# Covering a Greasy Patch with Three Helices

## The surface being covered

The surface in question is a mostly greasy patch, built from helices and loops and edged with a few charged and polar groups. It belongs to a reverse transcriptase zinc-binding domain-containing protein from the barnacle *Amphibalanus amphitrite*. The binder is a 70-residue three-helix miniprotein. Structures and outcomes here are all computed; none has been measured.

Target sequence: MVDARTTAFHPHPAPTPGHNDLSRWEACTLSQLRTGASPLTRDVVHRLGLAADATCPACGEPDSAAHLLTECPAYEAARRRRWGLDPSLGDVLGGPATLVVDYIRAVGRVDPPIDPPVPPSP

Starting binder sequence: SLVSMSKEERERIYRYRLRQGKSREGVNMQFFDIAFFIYDNYSEKDRRELIPELQEVWRRVLAELAAEQQ

The two are predicted to dock like this:
């Protein structure tokens, strides 16, 4: 096994000077949504121990990439504008990447849904 | 491996890696890179110790970054 201390995080080269992290964030977000590993979904952050449950912050149903992209009733109008009525997950993820990113930003799911830090109880 | 290090050494490594992010979004990307590495390579028992340490360093780095933007 490769020494985790030197290669554990497999650092990427720094972004091009003068750019922010948005284009890299976008590519990373899309890759993670395609693999079901996006930290923008509550099931993932719950699995990591960073949230108390795996429920969607908008509608309370179980959250996942599939829920976020094709099921959540809170976002139905935003999906309909972009993909029409009732797109499959394959249609969404197999279509234009910029449309997926635009959707994520439009519905406000740009921050990981981690529970707020709670001070220790007295 | 991370579990063979002291807590102080782990926190120093986390901080160094997180600061490479340079922006809030970049720091969050670094945070999840580390969190997924821990999830993928360590038992649930070890994760119970490692994840809170990482999260504490992450919170401090975000606070520092916010202060630098003021």
């Amino acid at each position: 096994m490769v020494d985790a201390r030197t290669t554990a995080f497999h650092p990427h080269p720094a972004p091009t000077p003068g750019h922010n992290d948005l284009s890299r964030w976008e590519a990373c977000t899309l890759s993670q949504l395609r693999t079901g590993a996006s930290p923008l979904t509550r099931d993932v952050v719950h699995r990591l121990g960073l949230a108390a449950d795996a429920t969607c912050p908008a509608c309370g149903e179980p959250d996942s990439a599939a829920h976020l992209l094709t099921e959540c009733p809170a976002y139905e109008a935003a999906r309909r504008r972009r993909w029409g009525l009732d797109p499959s997950l394959g249609d969404v993820l197999g279509g234009p990447a910029t449309l997926v990113v635009d959707y994520i930003r439009a519905v406000g799911r740009v921050d990981p849904p981690i529970d707020p830090p709670v001070p220790p109880s007295p | 491996s991370l579990v063979s290090m002291s807590k102080e050494e782990r926190e120093r490594i986390y901080r160094y890696r997180l600061r490479q992010g340079k922006s809030r979004e970049g720091v969050n990307m670094q945070f999840f890179d580390i969190a997924f590495f821990i999830y993928d390579n360590y038992s649930e028992k070890d994760r119970r110790e490692l994840i809170p340490e990482l999260q504490e360093v992450w919170r401090r780095v975000l606070a520092e970054l916010a202060a630098e933007q003021q």

In the starting model, the binder's helix 2 does most of the work. Its Met29 lies against the target's Arg24, Trp25 and Cys28; Phe32 sits among Pro39, Val45, Leu48, Leu50, Pro112 and Ile114; Phe36 and Tyr39 cover the Leu48 area; and Ile34 and Phe37 meet Phe9. Helix 1 adds Ile13 and Arg17 against Phe9, and helix 3 adds Gln55 on Leu50 and Trp58 on Ile114.

Each step below mutates the running best. A variant replaces it only if computed binding goes up.

## Around Leu50 and Leu48

Step 1 combines E9H, I34Y and Q55D. In helix 1, Glu9 only grazes the target's Arg5; in helix 2, Ile34 rests on Phe9; in helix 3, Gln55 covers Leu50. The trio is predicted to weaken binding, so the starting design remains the running best. The model finds no reliable placement for the variant, so its new contacts cannot be read. One possible factor is that His9 gives up a negative charge near Arg5.

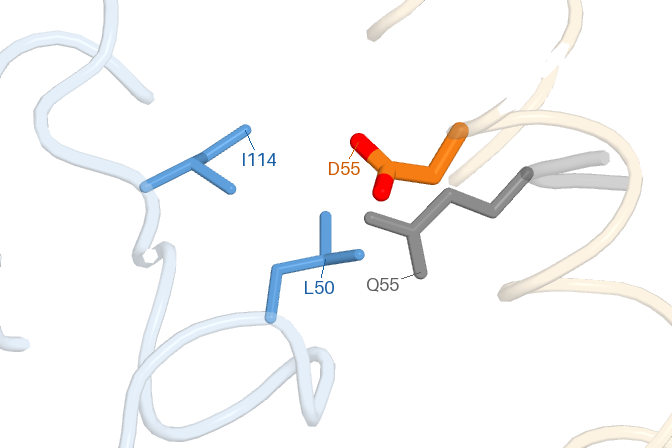
Binder mutation Q55D near the target's Leu50 and Ile114, with the old side chain in gray, the new one in orange and target residues in blue. Dashes in these pictures mark polar contacts in a single prediction; the text goes by what most predictions agree on, which may be fewer bonds.

Step 2 pairs F32M with A35K, both in helix 2. Phe32 has the broad set of contacts described above, while Ala35 touches Leu48. Computed binding goes down, and the running best is unchanged. The pose is again unreliable. Lys35 would bring a charge up to greasy Leu48, a plausible cost, though the pair cannot be separated here.

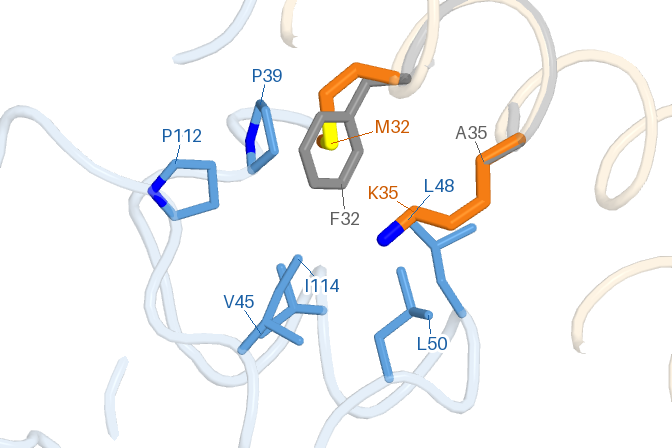
Binder mutations F32M and A35K, laid onto the earlier design's pose, near the target's Pro39, Val45, Leu48, Leu50, Pro112 and Ile114.

## From Trp25 across to Phe9

Step 3 joins E25Y and M29Y at the start of helix 2. Glu25 makes only slight contact with the target's Trp25, whereas Met29 touches Arg24, Trp25 and Cys28. Predicted binding stays about level, and the running best is kept. Tyr25 now lies against Leu22 and Trp25, but Tyr29 retains only Cys28; elsewhere, the binder's Phe31 reaches Ile114. The gains and losses may simply offset each other.

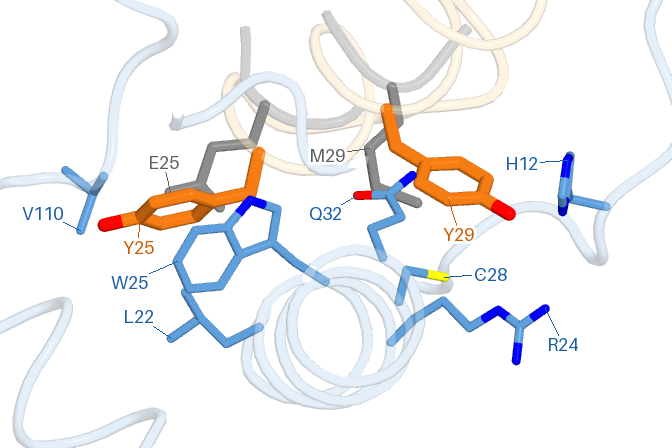
Binder mutations M29Y and E25Y near the target's His12, Leu22, Arg24, Trp25, Cys28, Gln32 and Val110.

Step 4 tries R17L with F32M. Arg17 covers Phe9 and hydrogen-bonds to its backbone; Phe32 is as before. The complex is predicted to be about as stable as the running best, which stays in place. The pose shifts. Leu17 has no steady target contact, and Met32 keeps only Pro39 and Pro112. The binder's Asn28 gains a hydrogen bond to Asp111 and contact with Pro112, and Phe31 gains Ile114, while Ile13 loses Phe9 and Phe36 loses Val44. Here too, new contacts may be paying for lost ones.

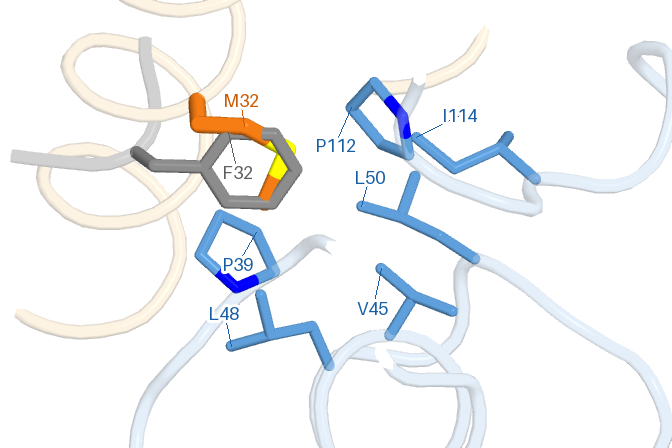
Binder mutation F32M near the target's Pro39, Val45, Leu48, Leu50, Pro112 and Ile114.

## Helix 2 against the greasy center

Step 5 makes S23T, A35G and R59D. Ser23, in a loop, and Arg59, in helix 3, have no steady target contact; Ala35 touches Leu48. Together they are predicted to diminish binding, and the running best stands. No trustworthy pose emerges. Glycine offers Leu48 no side chain and tends to loosen a helix, which may contribute.

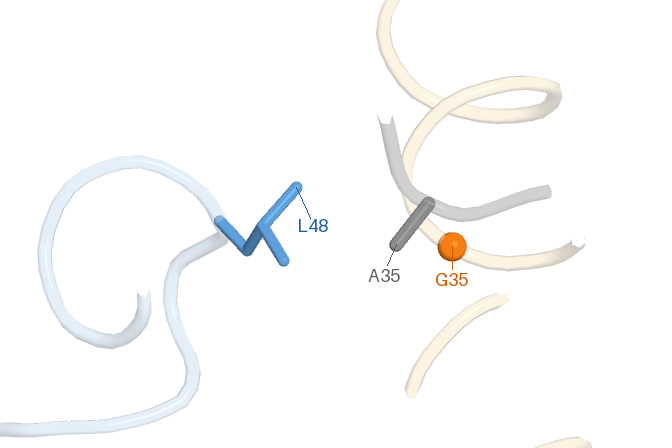
Binder mutation A35G near the target's Leu48.

Step 6 applies F32Y and F37L. Phe32 still has its broad greasy surroundings, and Phe37 lies against the target's Ala4, Ala8 and Phe9. The variant is predicted to destabilize the complex and is not carried forward. With no dependable pose, the cause stays open; Tyr32 may suffer from placing a polar hydroxyl in a greasy setting.

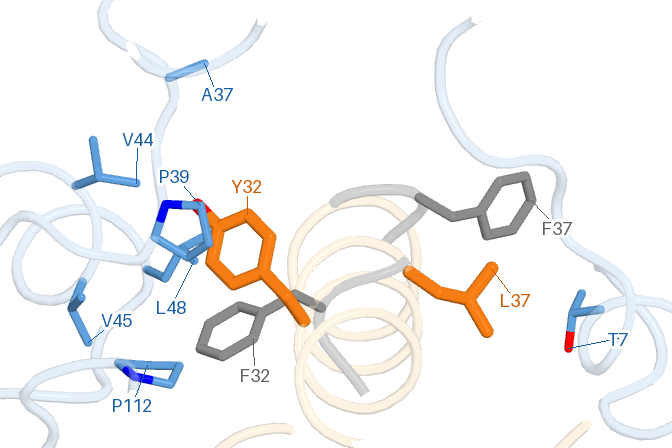
Binder mutations F32Y and F37L near the target's Thr7, Ala37, Pro39, Val44, Val45, Leu48 and Pro112.

Step 7 sets M29R beside F32N. Met29 touches Arg24, Trp25 and Cys28, and Phe32 spans Pro39 to Ile114. Binding is predicted to weaken, leaving the running best as it was. The variant's placement is uncertain, but Arg29 would bring a positive charge toward the target's own Arg24, and like charges repel.

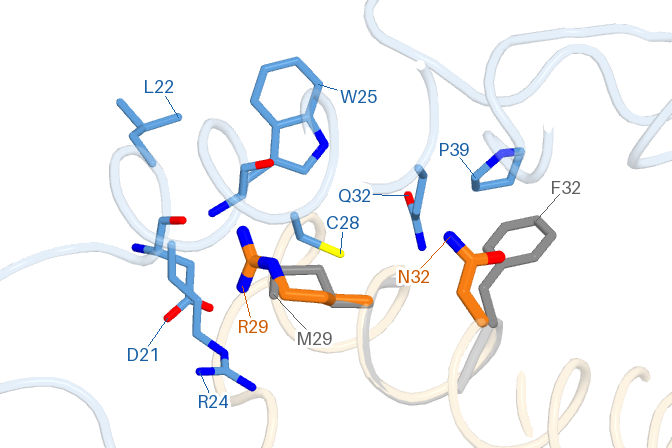
Binder mutations F32N and M29R, laid onto the earlier design's pose, near the target's Asp21, Leu22, Arg24, Trp25, Cys28, Gln32 and Pro39.

Step 8 brings I34Y back, now with F37V and Y39W. Ile34 rests on Phe9, Phe37 on Ala4, Ala8 and Phe9, and Tyr39 on Arg47 and Leu48. Computed binding goes down, and the running best holds. Again the pose cannot be trusted. Val37 is smaller than phenylalanine and may cover less of the target, but the three effects are tangled.

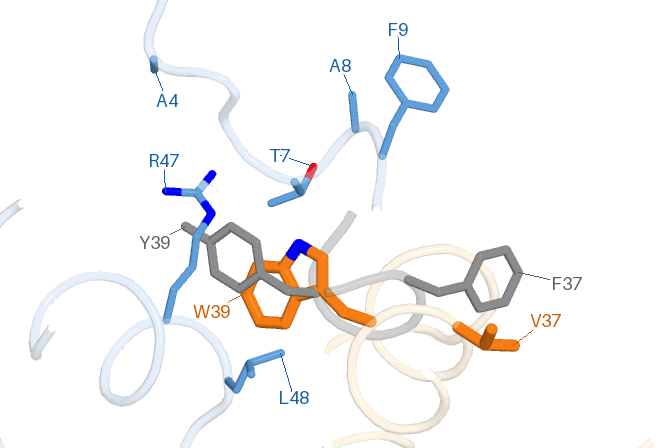
Binder mutations Y39W and F37V near the target's Ala4, Thr7, Ala8, Phe9, Arg47 and Leu48.

## The edge near Pro39, Asp111 and Asp115

Step 9 makes F32V and Q55K. Phe32 has its six target neighbors, and Gln55 has Leu50. The pair is predicted to boost binding and becomes the running best. Val32 keeps only Pro39, while Lys55 stays on Leu50 and adds a salt bridge to Asp115. The pose shifts: Asn28 hydrogen-bonds to Asp111 and meets Pro112, Phe31 gains Ile114, and Phe36 loses Val44. The new charge pairing is a likely help, though neither mutation is tested alone.

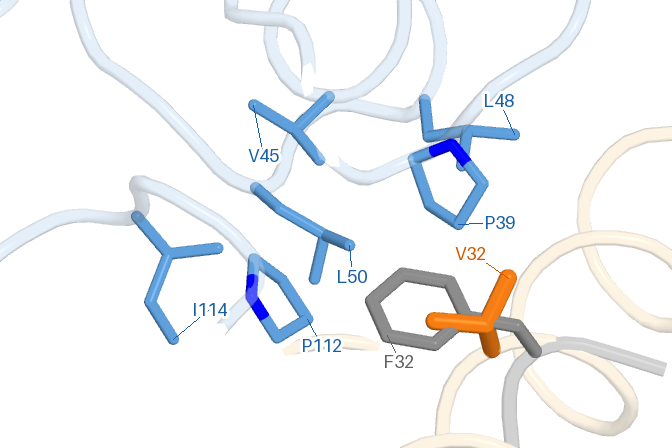
Binder mutation F32V near the target's Pro39, Val45, Leu48, Leu50, Pro112 and Ile114.

Step 10 alters that design with F31T and D33E. Phe31 covers Leu50 and Ile114; Asp33 has no steady target contact. Computed binding falls by a large margin, so the step 9 design remains the running best. The model offers no firm pose. Threonine is smaller and more polar than phenylalanine, a poor match for two greasy neighbors.

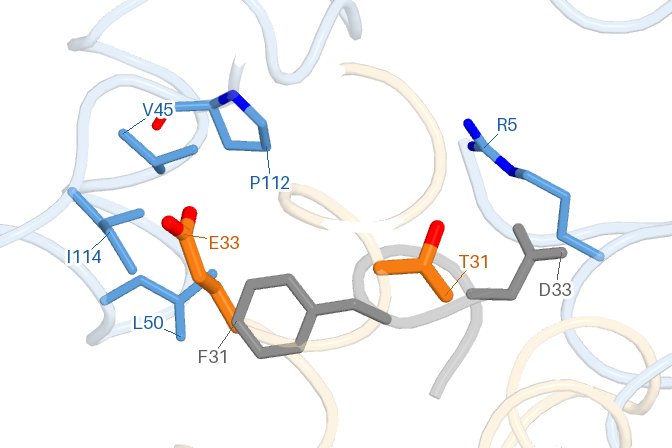
Binder mutations F31T and D33E, laid onto the earlier design's pose, near the target's Arg5, Val45, Leu50, Pro112 and Ile114.

Step 11 combines N28D, I34T, Y39W and K55I. Asn28 holds Asp111 and Pro112, Ile34 meets Phe9, Tyr39 meets Leu48, and Lys55 has Leu50 and its salt bridge to Asp115. The set is predicted to weaken binding severely, and nothing is carried forward. The pose is unreliable, but charge offers a reasonable suspicion: Asp28 would face like-charged Asp111, and Ile55 cannot pair with Asp115.

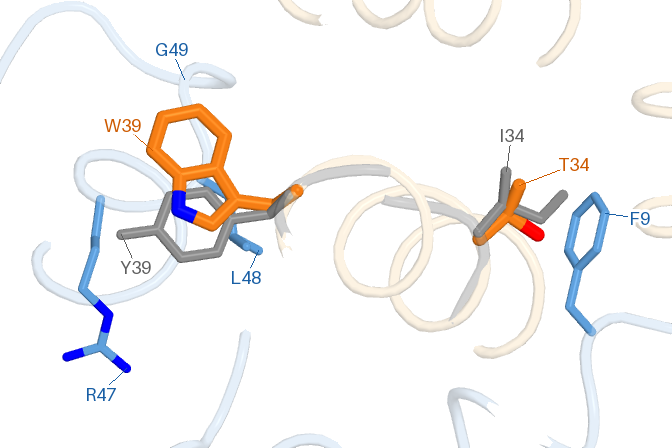
Binder mutations Y39W and I34T, laid onto the earlier design's pose, near the target's Phe9, Arg47, Leu48 and Gly49.

## Phe9, Ile114 and the ends of the helices

Step 12 makes R17V, G26E, E49R and W58R. Arg17 rests on Phe9 and Trp58 on Ile114; Gly26 and Glu49 have no steady target contact. The complex is predicted to be stabilized by a large margin, and this variant is the new running best. Val17 touches Thr6 and Phe9, Arg58 keeps Ile114, and residues 26 and 49 still touch nothing steadily. As the pose shifts, the binder's Arg24 reaches Asp111 and Lys55 reaches Pro117. Opposite charges at Arg24 and Asp111 may help, but the four mutations cannot be ranked.

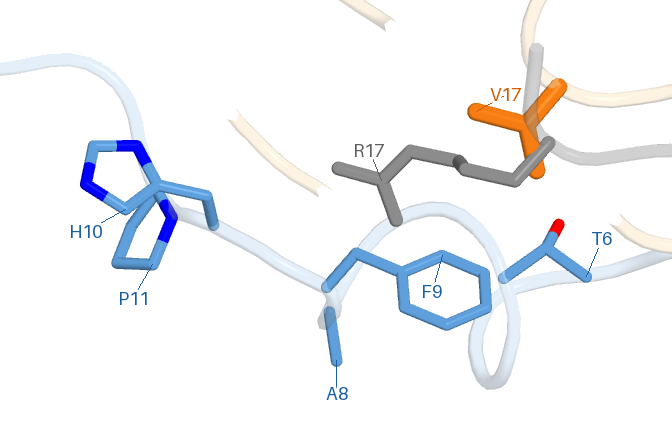
Binder mutation R17V near the target's Thr6, Ala8, Phe9, His10 and Pro11.

Step 13 tests Q30N, D33P and I51W. Gln30 has no steady contact, Asp33 now touches and hydrogen-bonds to His10, and Ile51 covers Leu50. Binding is predicted to diminish, and the running best survives. Asn30 grazes the target's Arg24, and Pro33 touches Phe9 instead of His10. Trp51 keeps Leu50 and hydrogen-bonds to the backbone of Leu48; Pro52 gains Val118, but Tyr39 loses Arg47. Proline commonly disrupts a helix, which could outweigh the gains.

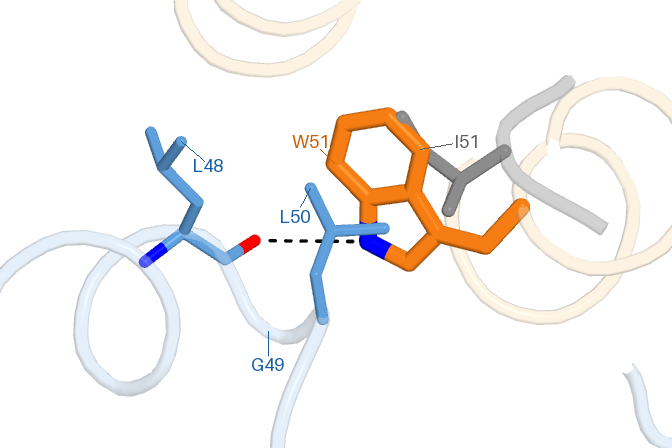
Binder mutation I51W near the target's Leu48, Gly49 and Leu50.

## The middle of helix 2

Step 14 trims three greasy side chains with I13V, V32A and F36T. Ile13 lies on Phe9, Val32 on Pro39 and Phe36 on Leu48. Together they are predicted to destabilize the complex strongly, and the step 12 design stays the running best. No reliable pose is available; the likely common thread is less greasy surface to cover the target.

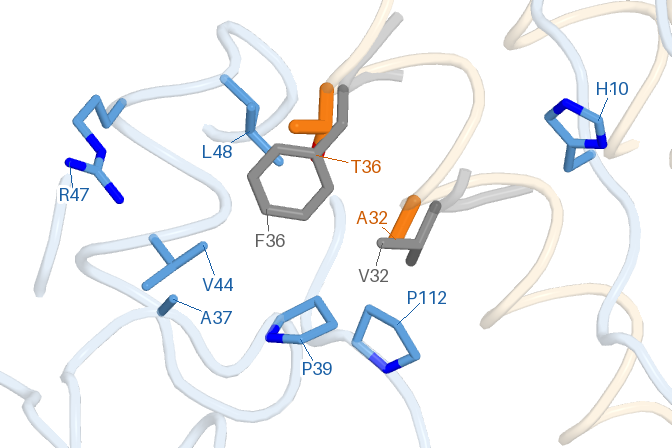
Binder mutations F36T and V32A near the target's His10, Ala37, Pro39, Val44, Arg47, Leu48 and Pro112.

Step 15 joins M29S, D33A and Y39L. Met29 covers Arg24, Trp25 and Cys28, Asp33 hydrogen-bonds to His10, and Tyr39 touches Arg47 and Leu48. Computed binding drops far below the running best, which is retained. The new pose is not dependable, yet Ala33 plainly has no side-chain group to replace the hydrogen bond to His10.

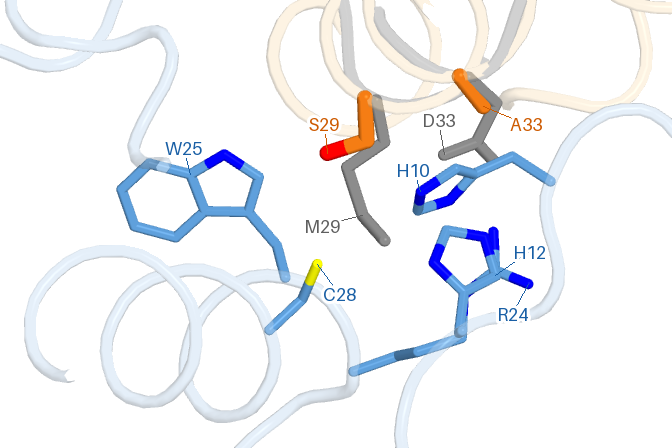
Binder mutations D33A and M29S, laid onto the earlier design's pose, near the target's His10, His12, Arg24, Trp25 and Cys28.

## The outer faces near Val2 and Pro117

Step 16 makes V3I, Y16E and R59Q. Val3, in a loop, has no steady target contact; Tyr16, in helix 1, touches the target's Val2; Arg59, in helix 3, touches Pro117. The trio is predicted to strengthen binding and becomes the running best. Ile3 and Glu16 make no steady contact, and Gln59 keeps Pro117. The contacts do not explain the gain.

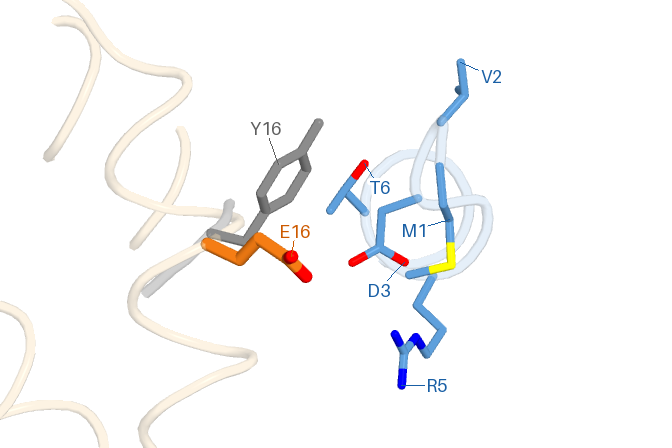
Binder mutation Y16E near the target's Met1, Val2, Asp3, Arg5 and Thr6.

The step 16 design is the overall best, with predicted binding far stronger than that of the starting design.

Final binder sequence: SLISMSKEERERIYREVLRQGKSREEVNMQFVDIAFFIYDNYSEKDRRRLIPELKEVRQRVLAELAAEQQ

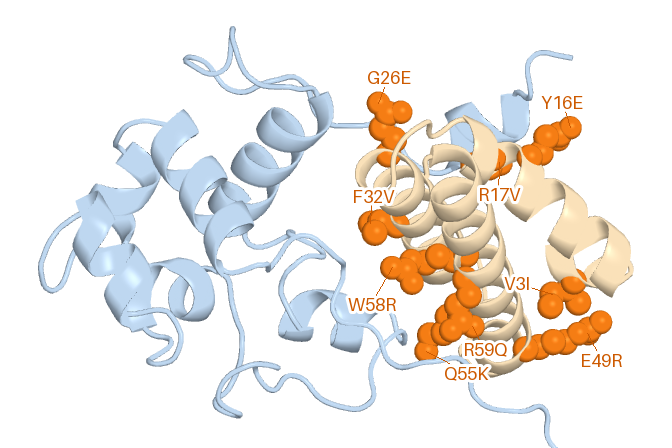
The whole final complex, with the target in pale blue, the binder in pale orange and the side chains that differ from the start as orange spheres.

## What this target wants from a binder

The predictions favor a greasy helix 2 with charges placed at its edges. In the final model, Phe31 covers Leu50 and Ile114, Ile34 and Phe37 cover Phe9, and Phe36 and Tyr39 cover Leu48. Every replacement tried at these five positions belongs to a losing set, so keeping them is the safer choice, although none is tested alone. Ala35 also looks best left small: both lysine and glycine appear in losing sets.

Position 32 is more forgiving. Valine belongs to a winning pair and methionine to one level result, while tyrosine, asparagine and alanine appear only in losing sets. At position 29, methionine covers Trp25 and its neighbors; tyrosine holds level alongside E25Y, but arginine and serine fall in losing sets.

Around the edges, the target rewards matched charge and polarity. The final model pairs the binder's Arg24 with Asp111, Glu25 with Arg105, and Lys55 with the Leu50–Asp115 stretch, while Asn28 and Asp33 hydrogen-bond to Asp111 and His12. The predictions therefore favor a positive side chain at 55 and argue against a negative one at 28. Asp33 seems worth keeping, since glutamate, proline and alanine all sit in losing sets. Valine at 17 and arginine at 58 come with the largest single gain, but their separate shares remain unknown.